Target, a peptidase M15A C-terminal domain-containing protein: MQVTKHFKLSEFACKDGTQVPEKYQGNVAALCLALEHLRARLGSPVVIISGYRTKEYNRRVGGASKSKHLTASAADVRLSGKSPAEVSACLEELIAEGTIPQGGIGVYPSQNFTHYDVRLSKARWDG

Starting binder, an 83-residue minibinder: SERFRRHLAFVEELVAIAREFGVPLAAVHQVVLAAWDRAVVRGESTFPDEDEFVRRTPGGSKRRKRRAYRAMRRAYRRWVAAR

Predicted starting complex, target first:
């Protein structure tokens, strides 16, 4: 199921094979709208490293108990040829412009991804 | 699902409204999140509060924000009626 021009719903499935539950699919729509702007601004395809997580999978990977991945409101992303810091800086620019919503941003240099979520309040961390 | 496809069409309509009235696209995300939760998850036909939408939407023109809000509410009502 294509959600936006460059993102399918299946790309956000939990790594344990569980598809995004219907109740969280609207969150994926909001997330994809934001990620399209990231893709366009940096000129590089966005790889979804992690999207929706079941509670069991989140526990297995050591995720926070209130992780935004549990409601499919978050994506850990990687853009080829861009560092996690560059991706983070682009997300900050897009937020400051009002193009995408305020949310959580986490930078994970050693794992080569950036976390973004649409929580609508500011949260920042380093992994 | 056909319900999710209709939601995506509604989302495109919200983007067009934001552009028409010159409000930041971030306003669309607020409505997208709230609309799905209210209509699909909770089975309600309620829509977010106008004053709260204006307060949460960045930018200085309250008039443009209220006009955009009202257009988005109309689009939401059509989408809810068809779900």

The site covered the target's helical stretch from Glu22 to His37, its N-terminal residues, the segment from Glu97 to Pro101, and Val118 and Leu120. The binder met it with its first two helices and the loop between them. All structures and binding outcomes here were computed by a model, and none was measured. Each design was built on, and compared with, the best so far, called the template; substitutions always refer to binder residues.

Phe4Trp/His29Phe was predicted to make binding far weaker. Phe4 had rested against target Met1, Val3, Gln25 and Ala29, and His29 had hydrogen-bonded to the backbone of target Ala30 and Ala34. The model could not place the variant reliably, so neither substitution could be singled out.

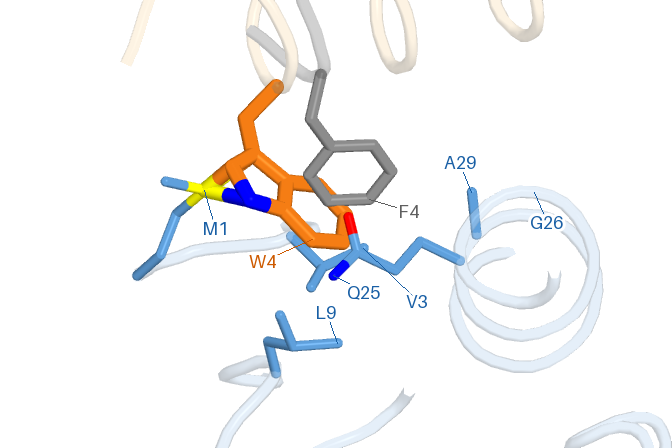
Phe4Trp near target Met1, Val3, Gln25 and Ala29, with the old side chain gray, the new one orange and target residues blue. Dashes in these pictures mark polar contacts in a single prediction; only those that persist from model to model count as bonds in the text.

With Pro24Lys/His29Tyr, predicted binding strength grew greatly, and this design became the template. Lys24 added a hydrogen bond to the backbone of target Glu97. Tyr29 kept histidine's contacts with target Ala30, Leu33 and Pro101 and its bond to Ala34, and also lay against Ala34 and Ile100. A larger ring with a polar tip plausibly suited this nonpolar patch edged with backbone groups, though the substitutions came together.

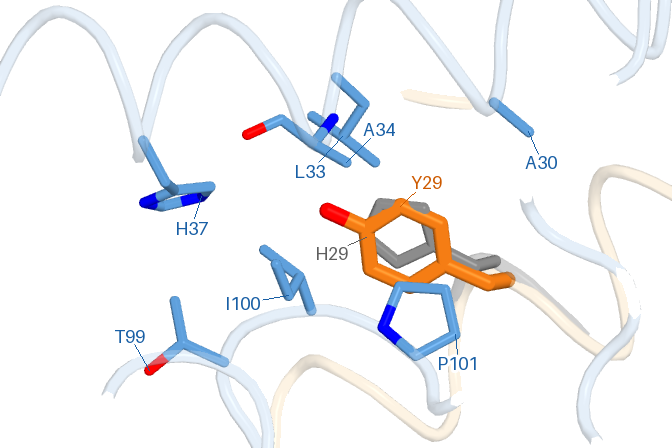
His29Tyr among target Ala30, Leu33, Ala34, Ile100 and Pro101.

His7Phe/Ala39Val left the binder, by prediction, neither tighter nor looser than the template, which was kept. Either ring at position 7 only grazed target Gly26 and Ala29, and position 39 made no lasting contact. Nearby, binder Tyr29 gained a hydrogen bond to the backbone of target Thr99, and binder Val40 met target Glu22.

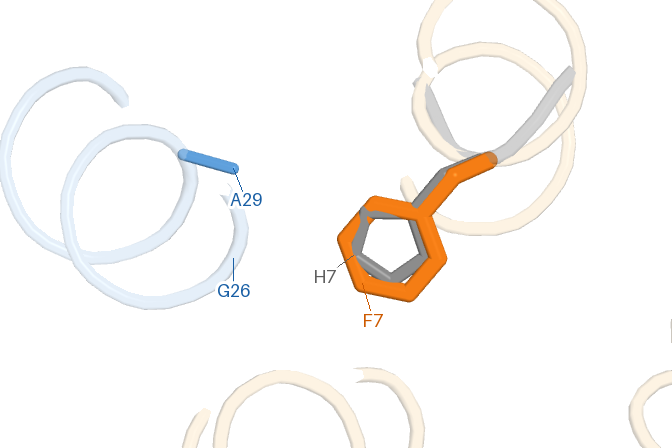
His7Phe beside target Gly26 and Ala29.

His7Phe alone rendered the modelled binder stickier toward the target and was carried forward. The ring still only brushed target Gly26 and Ala29, and the bond from binder Tyr29 to target Thr99 appeared again. A nonpolar ring may have suited these small residues better. Ala39Val had apparently cancelled the benefit, for reasons the contacts did not show.

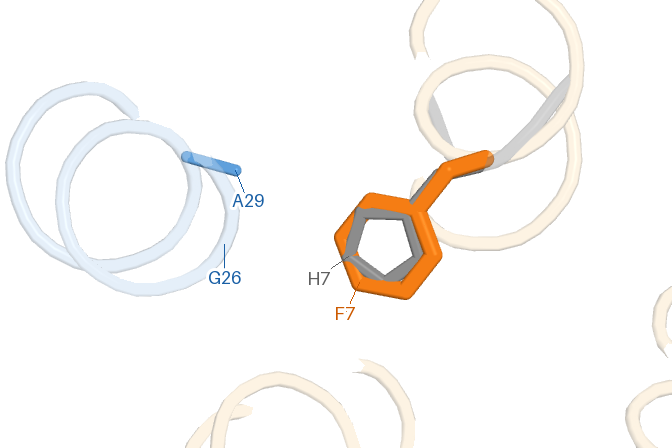
His7Phe with target Gly26 and Ala29.

Arg5Leu/Leu8Ile was a neutral change in predicted binding and was not kept. Leu5 touched target Met1 as arginine had, and Ile8 took over leucine's contact with target Val3. Aliphatic carbon seemed sufficient at both positions.

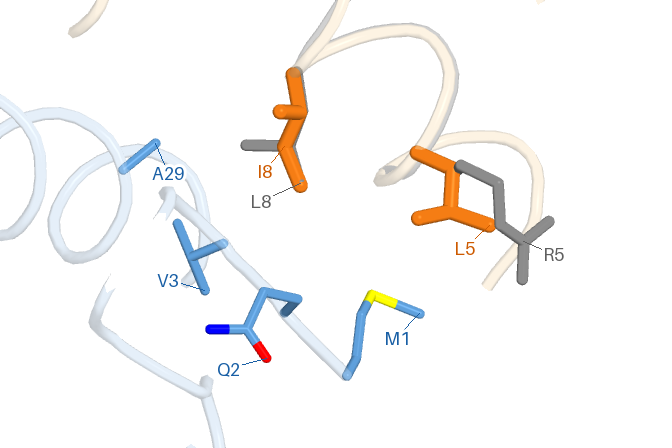
Arg5Leu/Leu8Ile near target Met1 and Val3.

With Leu8Phe, the computed grip on the target loosened. The ring kept target Val3 and reached Thr4, but binder Arg5 lost target Met1. Since leucine and isoleucine had both fitted, phenylalanine was perhaps too bulky beside the target's N-terminus.

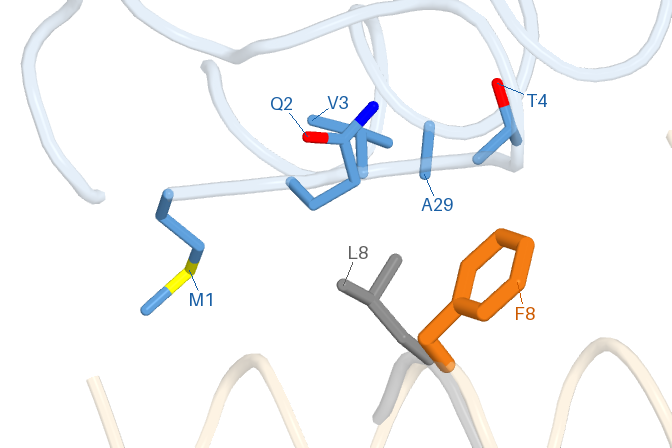
Leu8Phe near target Met1, Val3 and Thr4.

Arg5Lys/Leu33Ala was expected to weaken binding. Lys5 still met target Met1, but whereas binder Leu33 had covered target Asn27, Ala30, Val118 and Leu120, alanine reached only Asn27. Binder Tyr29 also traded target Ala30 for His37. Emptying the largely hydrophobic patch was the likelier cause, although it was not tested alone.

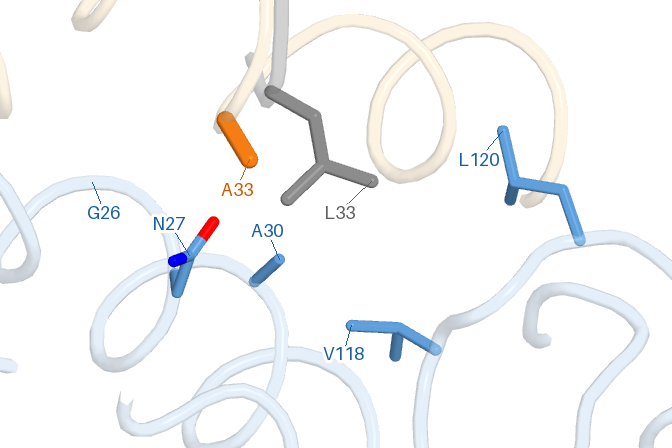
Leu33Ala facing target Asn27, Ala30, Val118 and Leu120.

For Arg3Asn/Arg5Leu, predicted binding strength persisted, and the template stood. Asn3 gave up the salt bridge to target Glu22 and found no regular partner, while Leu5 stayed on target Met1. The bridge appeared to be worth little, as is common for charge pairs exposed to water.

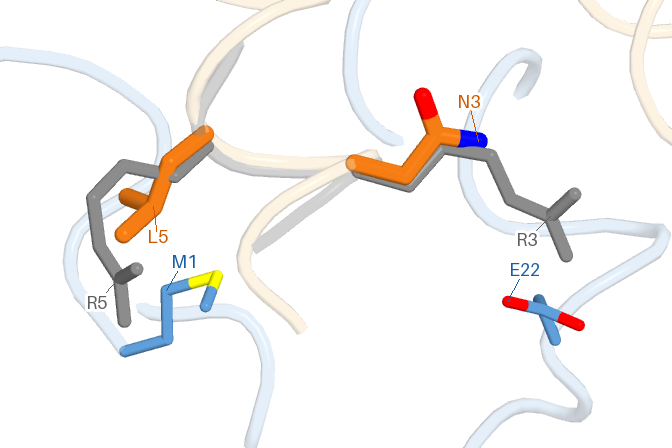
Arg3Asn/Arg5Leu with target Glu22 and Met1.

Leu33Arg likely made a far looser binder than the template. Arginine formed hydrogen bonds to target Asn27, Ser73 and the backbone of Val118, and still touched Ala30, but lost Leu120. The new bonds probably could not repay the cost of putting a charge where leucine had covered nonpolar surface.

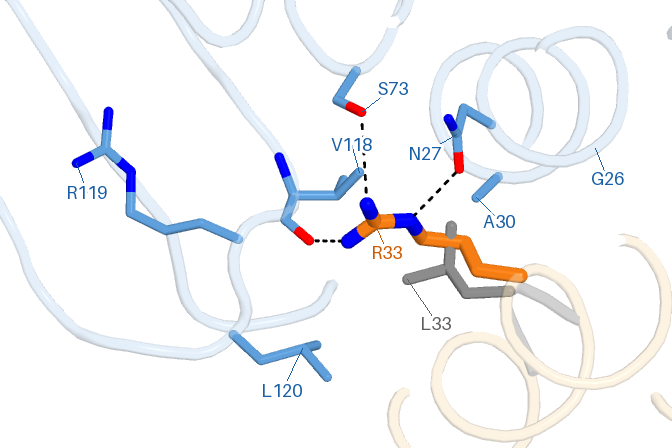
Leu33Arg among target Asn27, Ala30, Ser73, Val118 and Leu120.

Arg5Glu rendered the binder no more or less sticky in the model and was set aside. Glutamate lay against target Met1 just as arginine had. With the charge reversed to no effect, the contact presumably depended on the side chain's carbon stem.

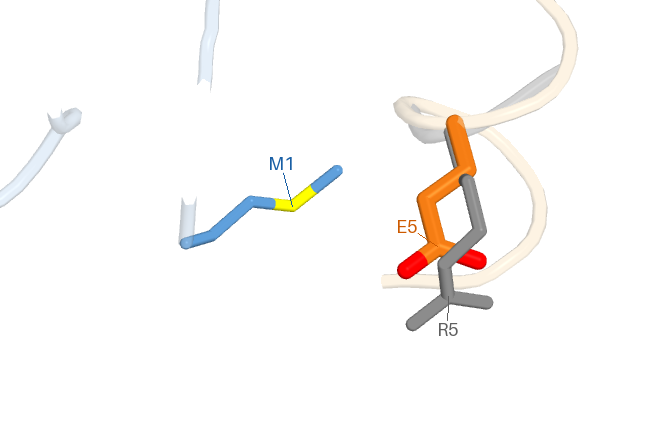
Arg5Glu beside target Met1.

Leu25Ala/Val40Ile came out as a neutral change in the prediction, leaving the template in place. Ala25 retained both the backbone-to-backbone hydrogen bond with target Gly98 and the contact with Thr99, suggesting that a long side chain was unnecessary there. Ile40 only skimmed target Glu22, which valine had rested against.

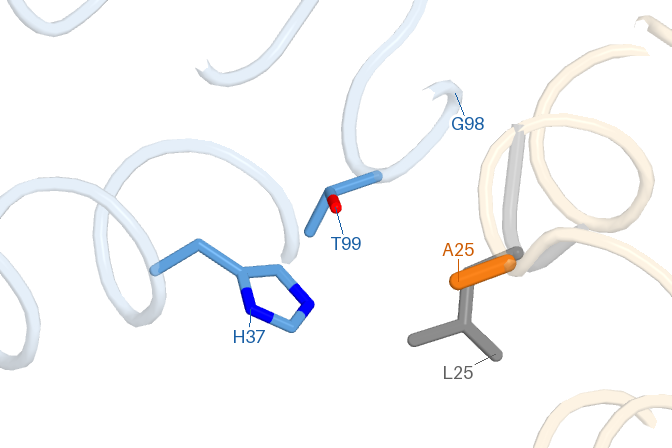
Leu25Ala near target Gly98 and Thr99.

With the reversion Lys24Pro, the modelled grip neither tightened nor loosened, and lysine stayed. Proline still touched target Gly98, but the hydrogen bond to target Glu97 disappeared, as did that from binder Tyr29 to target Thr99. Neither seemed essential, which pointed to His29Tyr as the main source of the earlier large gain.

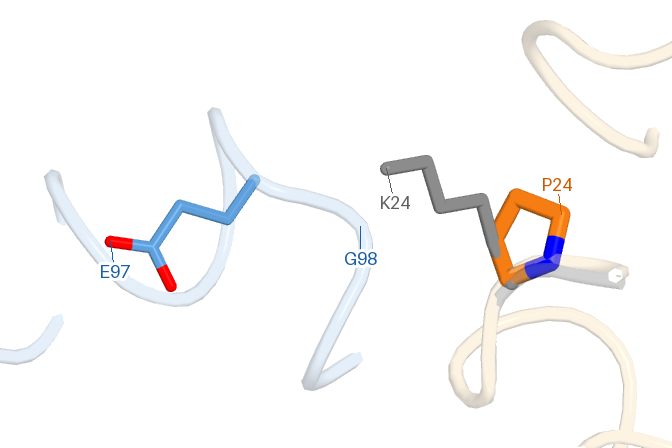
Lys24Pro beside target Glu97 and Gly98.

Phe7Leu was predicted to make binding weaker. Leucine, like phenylalanine, made only glancing contact with target Gly26 and Ala29, and binder Val32 came away from target Ala30. As both histidine and leucine fared worse, the position may have needed a ring that was also nonpolar, though its sparse contacts did not establish why.

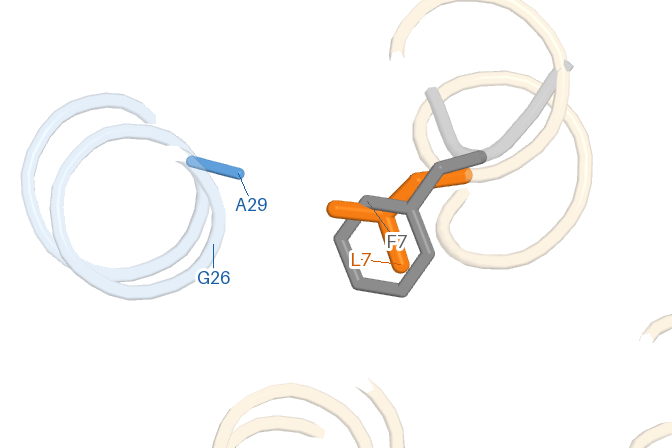
Phe7Leu beside target Gly26 and Ala29.

For Val11Leu/Tyr29Lys, computed binding strength shrank sharply. Leu11 made fuller contact with target Leu33, but Lys29 abandoned target Leu33, Ala34 and Ile100 and bonded to the backbone of Val118 instead of Thr99. Binder Leu25 also lost its backbone bond to target Gly98. Exchanging a broad ring for a flexible, charged chain was the more plausible culprit, though the pair was not separated.

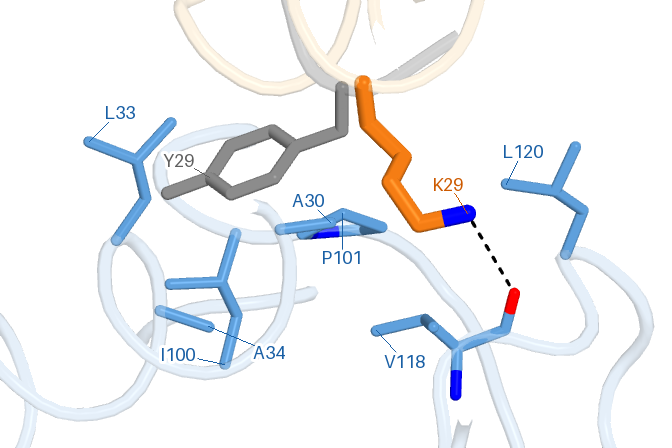
Tyr29Lys among target Ala30, Leu33, Ile100, Pro101 and Val118.

Phe7Leu/Leu33Gln likely produced a much looser binder. Leu7 again only grazed the target, while Gln33 lost target Ala30 and scarcely reached Asn27, Val118 and Leu120. The drop exceeded that of Phe7Leu alone, suggesting that even an uncharged polar side chain was a poor replacement for binder Leu33.

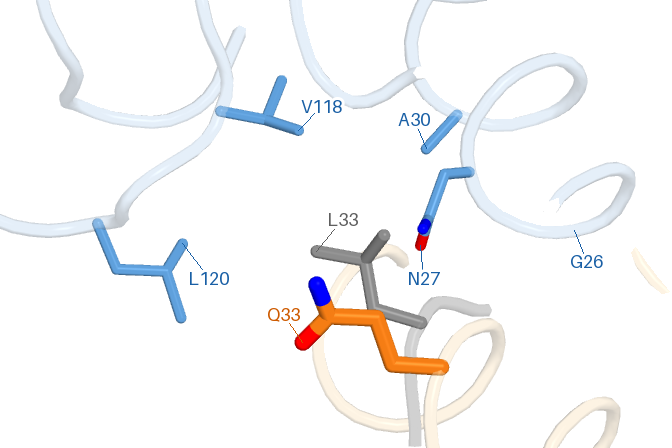
Leu33Gln facing target Asn27, Ala30, Val118 and Leu120.

Arg3Glu/Phe4Tyr left the binder about as sticky as the template in the model and was not adopted. Glu3 replaced the salt bridge with a like charge near target Glu22. Tyr4 kept target Met1 and Gln25 and bonded to the Gln25 backbone, but lost Val3 and Ala29. The hydrogen bond may have offset the lost nonpolar contact.

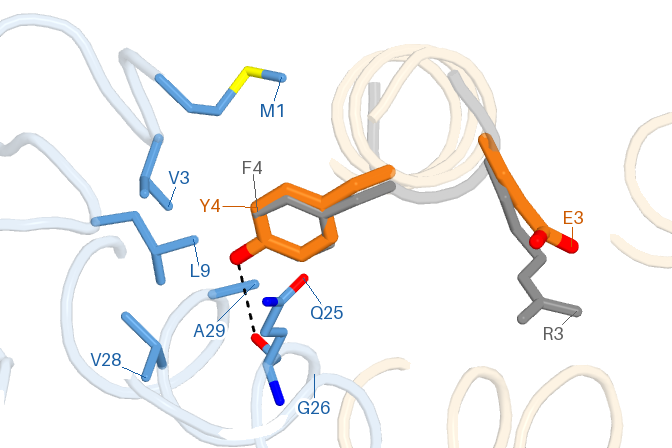
Arg3Glu/Phe4Tyr near target Met1, Val3, Gln25 and Ala29.

Lys24Pro/Val32Ile amounted to another neutral change in predicted binding, so the template remained. Proline again dropped the bond to target Glu97, and Ile32 sat on target Ala30 as valine had. The extra carbon found no new partner and seemed to add nothing.

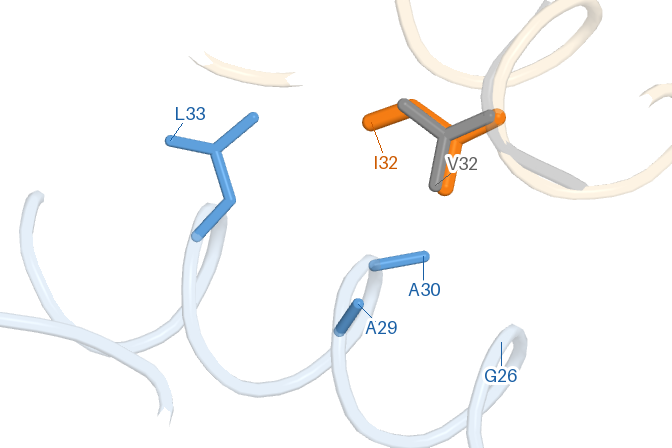
Val32Ile near target Ala29 and Ala30.

With Leu25Val/Val41Leu, the predicted grip loosened greatly. Leu41 kept valine's contact with target Lys23, but Val25 lost the backbone bond to target Gly98 and hardly touched Gly98 or Thr99. Because alanine had been tolerated, valine's branching close to the backbone, rather than its smaller size, may have disturbed the start of the binder's second helix. A contribution from Val41Leu could not be excluded.

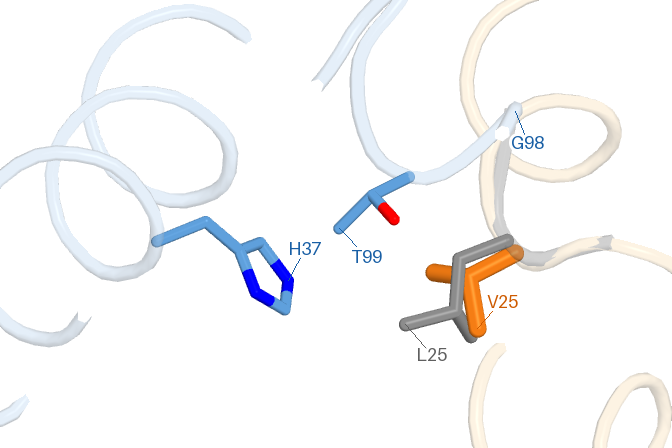
Leu25Val near target Gly98 and Thr99.

The best design overall was His7Phe/Pro24Lys/His29Tyr, which had a confidently modelled interface and was predicted to bind far better than the starting binder.

Final sequence: SERFRRFLAFVEELVAIAREFGVKLAAVYQVVLAAWDRAVVRGESTFPDEDEFVRRTPGGSKRRKRRAYRAMRRAYRRWVAAR

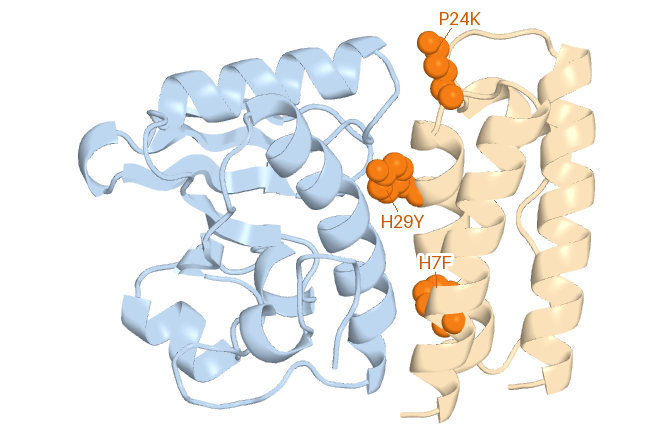
The final complex, with the target pale blue, the binder pale orange and the side chains that differ from the start as orange spheres.

The predictions favored an interface centred on the binder's second helix. Position 29 did best with tyrosine, spread over target Ala30, Leu33, Ala34, Ile100 and Pro101. Position 33 favored leucine against target Asn27, Ala30, Val118 and Leu120. Leucine or alanine at 25 preserved the backbone bond to target Gly98. Binder Trp36 lay along target Glu22 to Gly26 and bonded to the backbone there, but was never varied. On the first helix, the model favored phenylalanine at 7, and accepted phenylalanine or tyrosine at 4 and leucine or isoleucine at 8. Positions 3, 5 and 24 appeared permissive.

The predictions argued against arginine, glutamine or alanine at 33, phenylalanine at 8 and leucine at 7. Lysine at 29, valine at 25 and the pair Phe4Trp/His29Phe also looked best avoided, though each was seen only in a double substitution. On this target, well-fitted cover of the nonpolar patches seemed to count for more than added hydrogen bonds or salt bridges.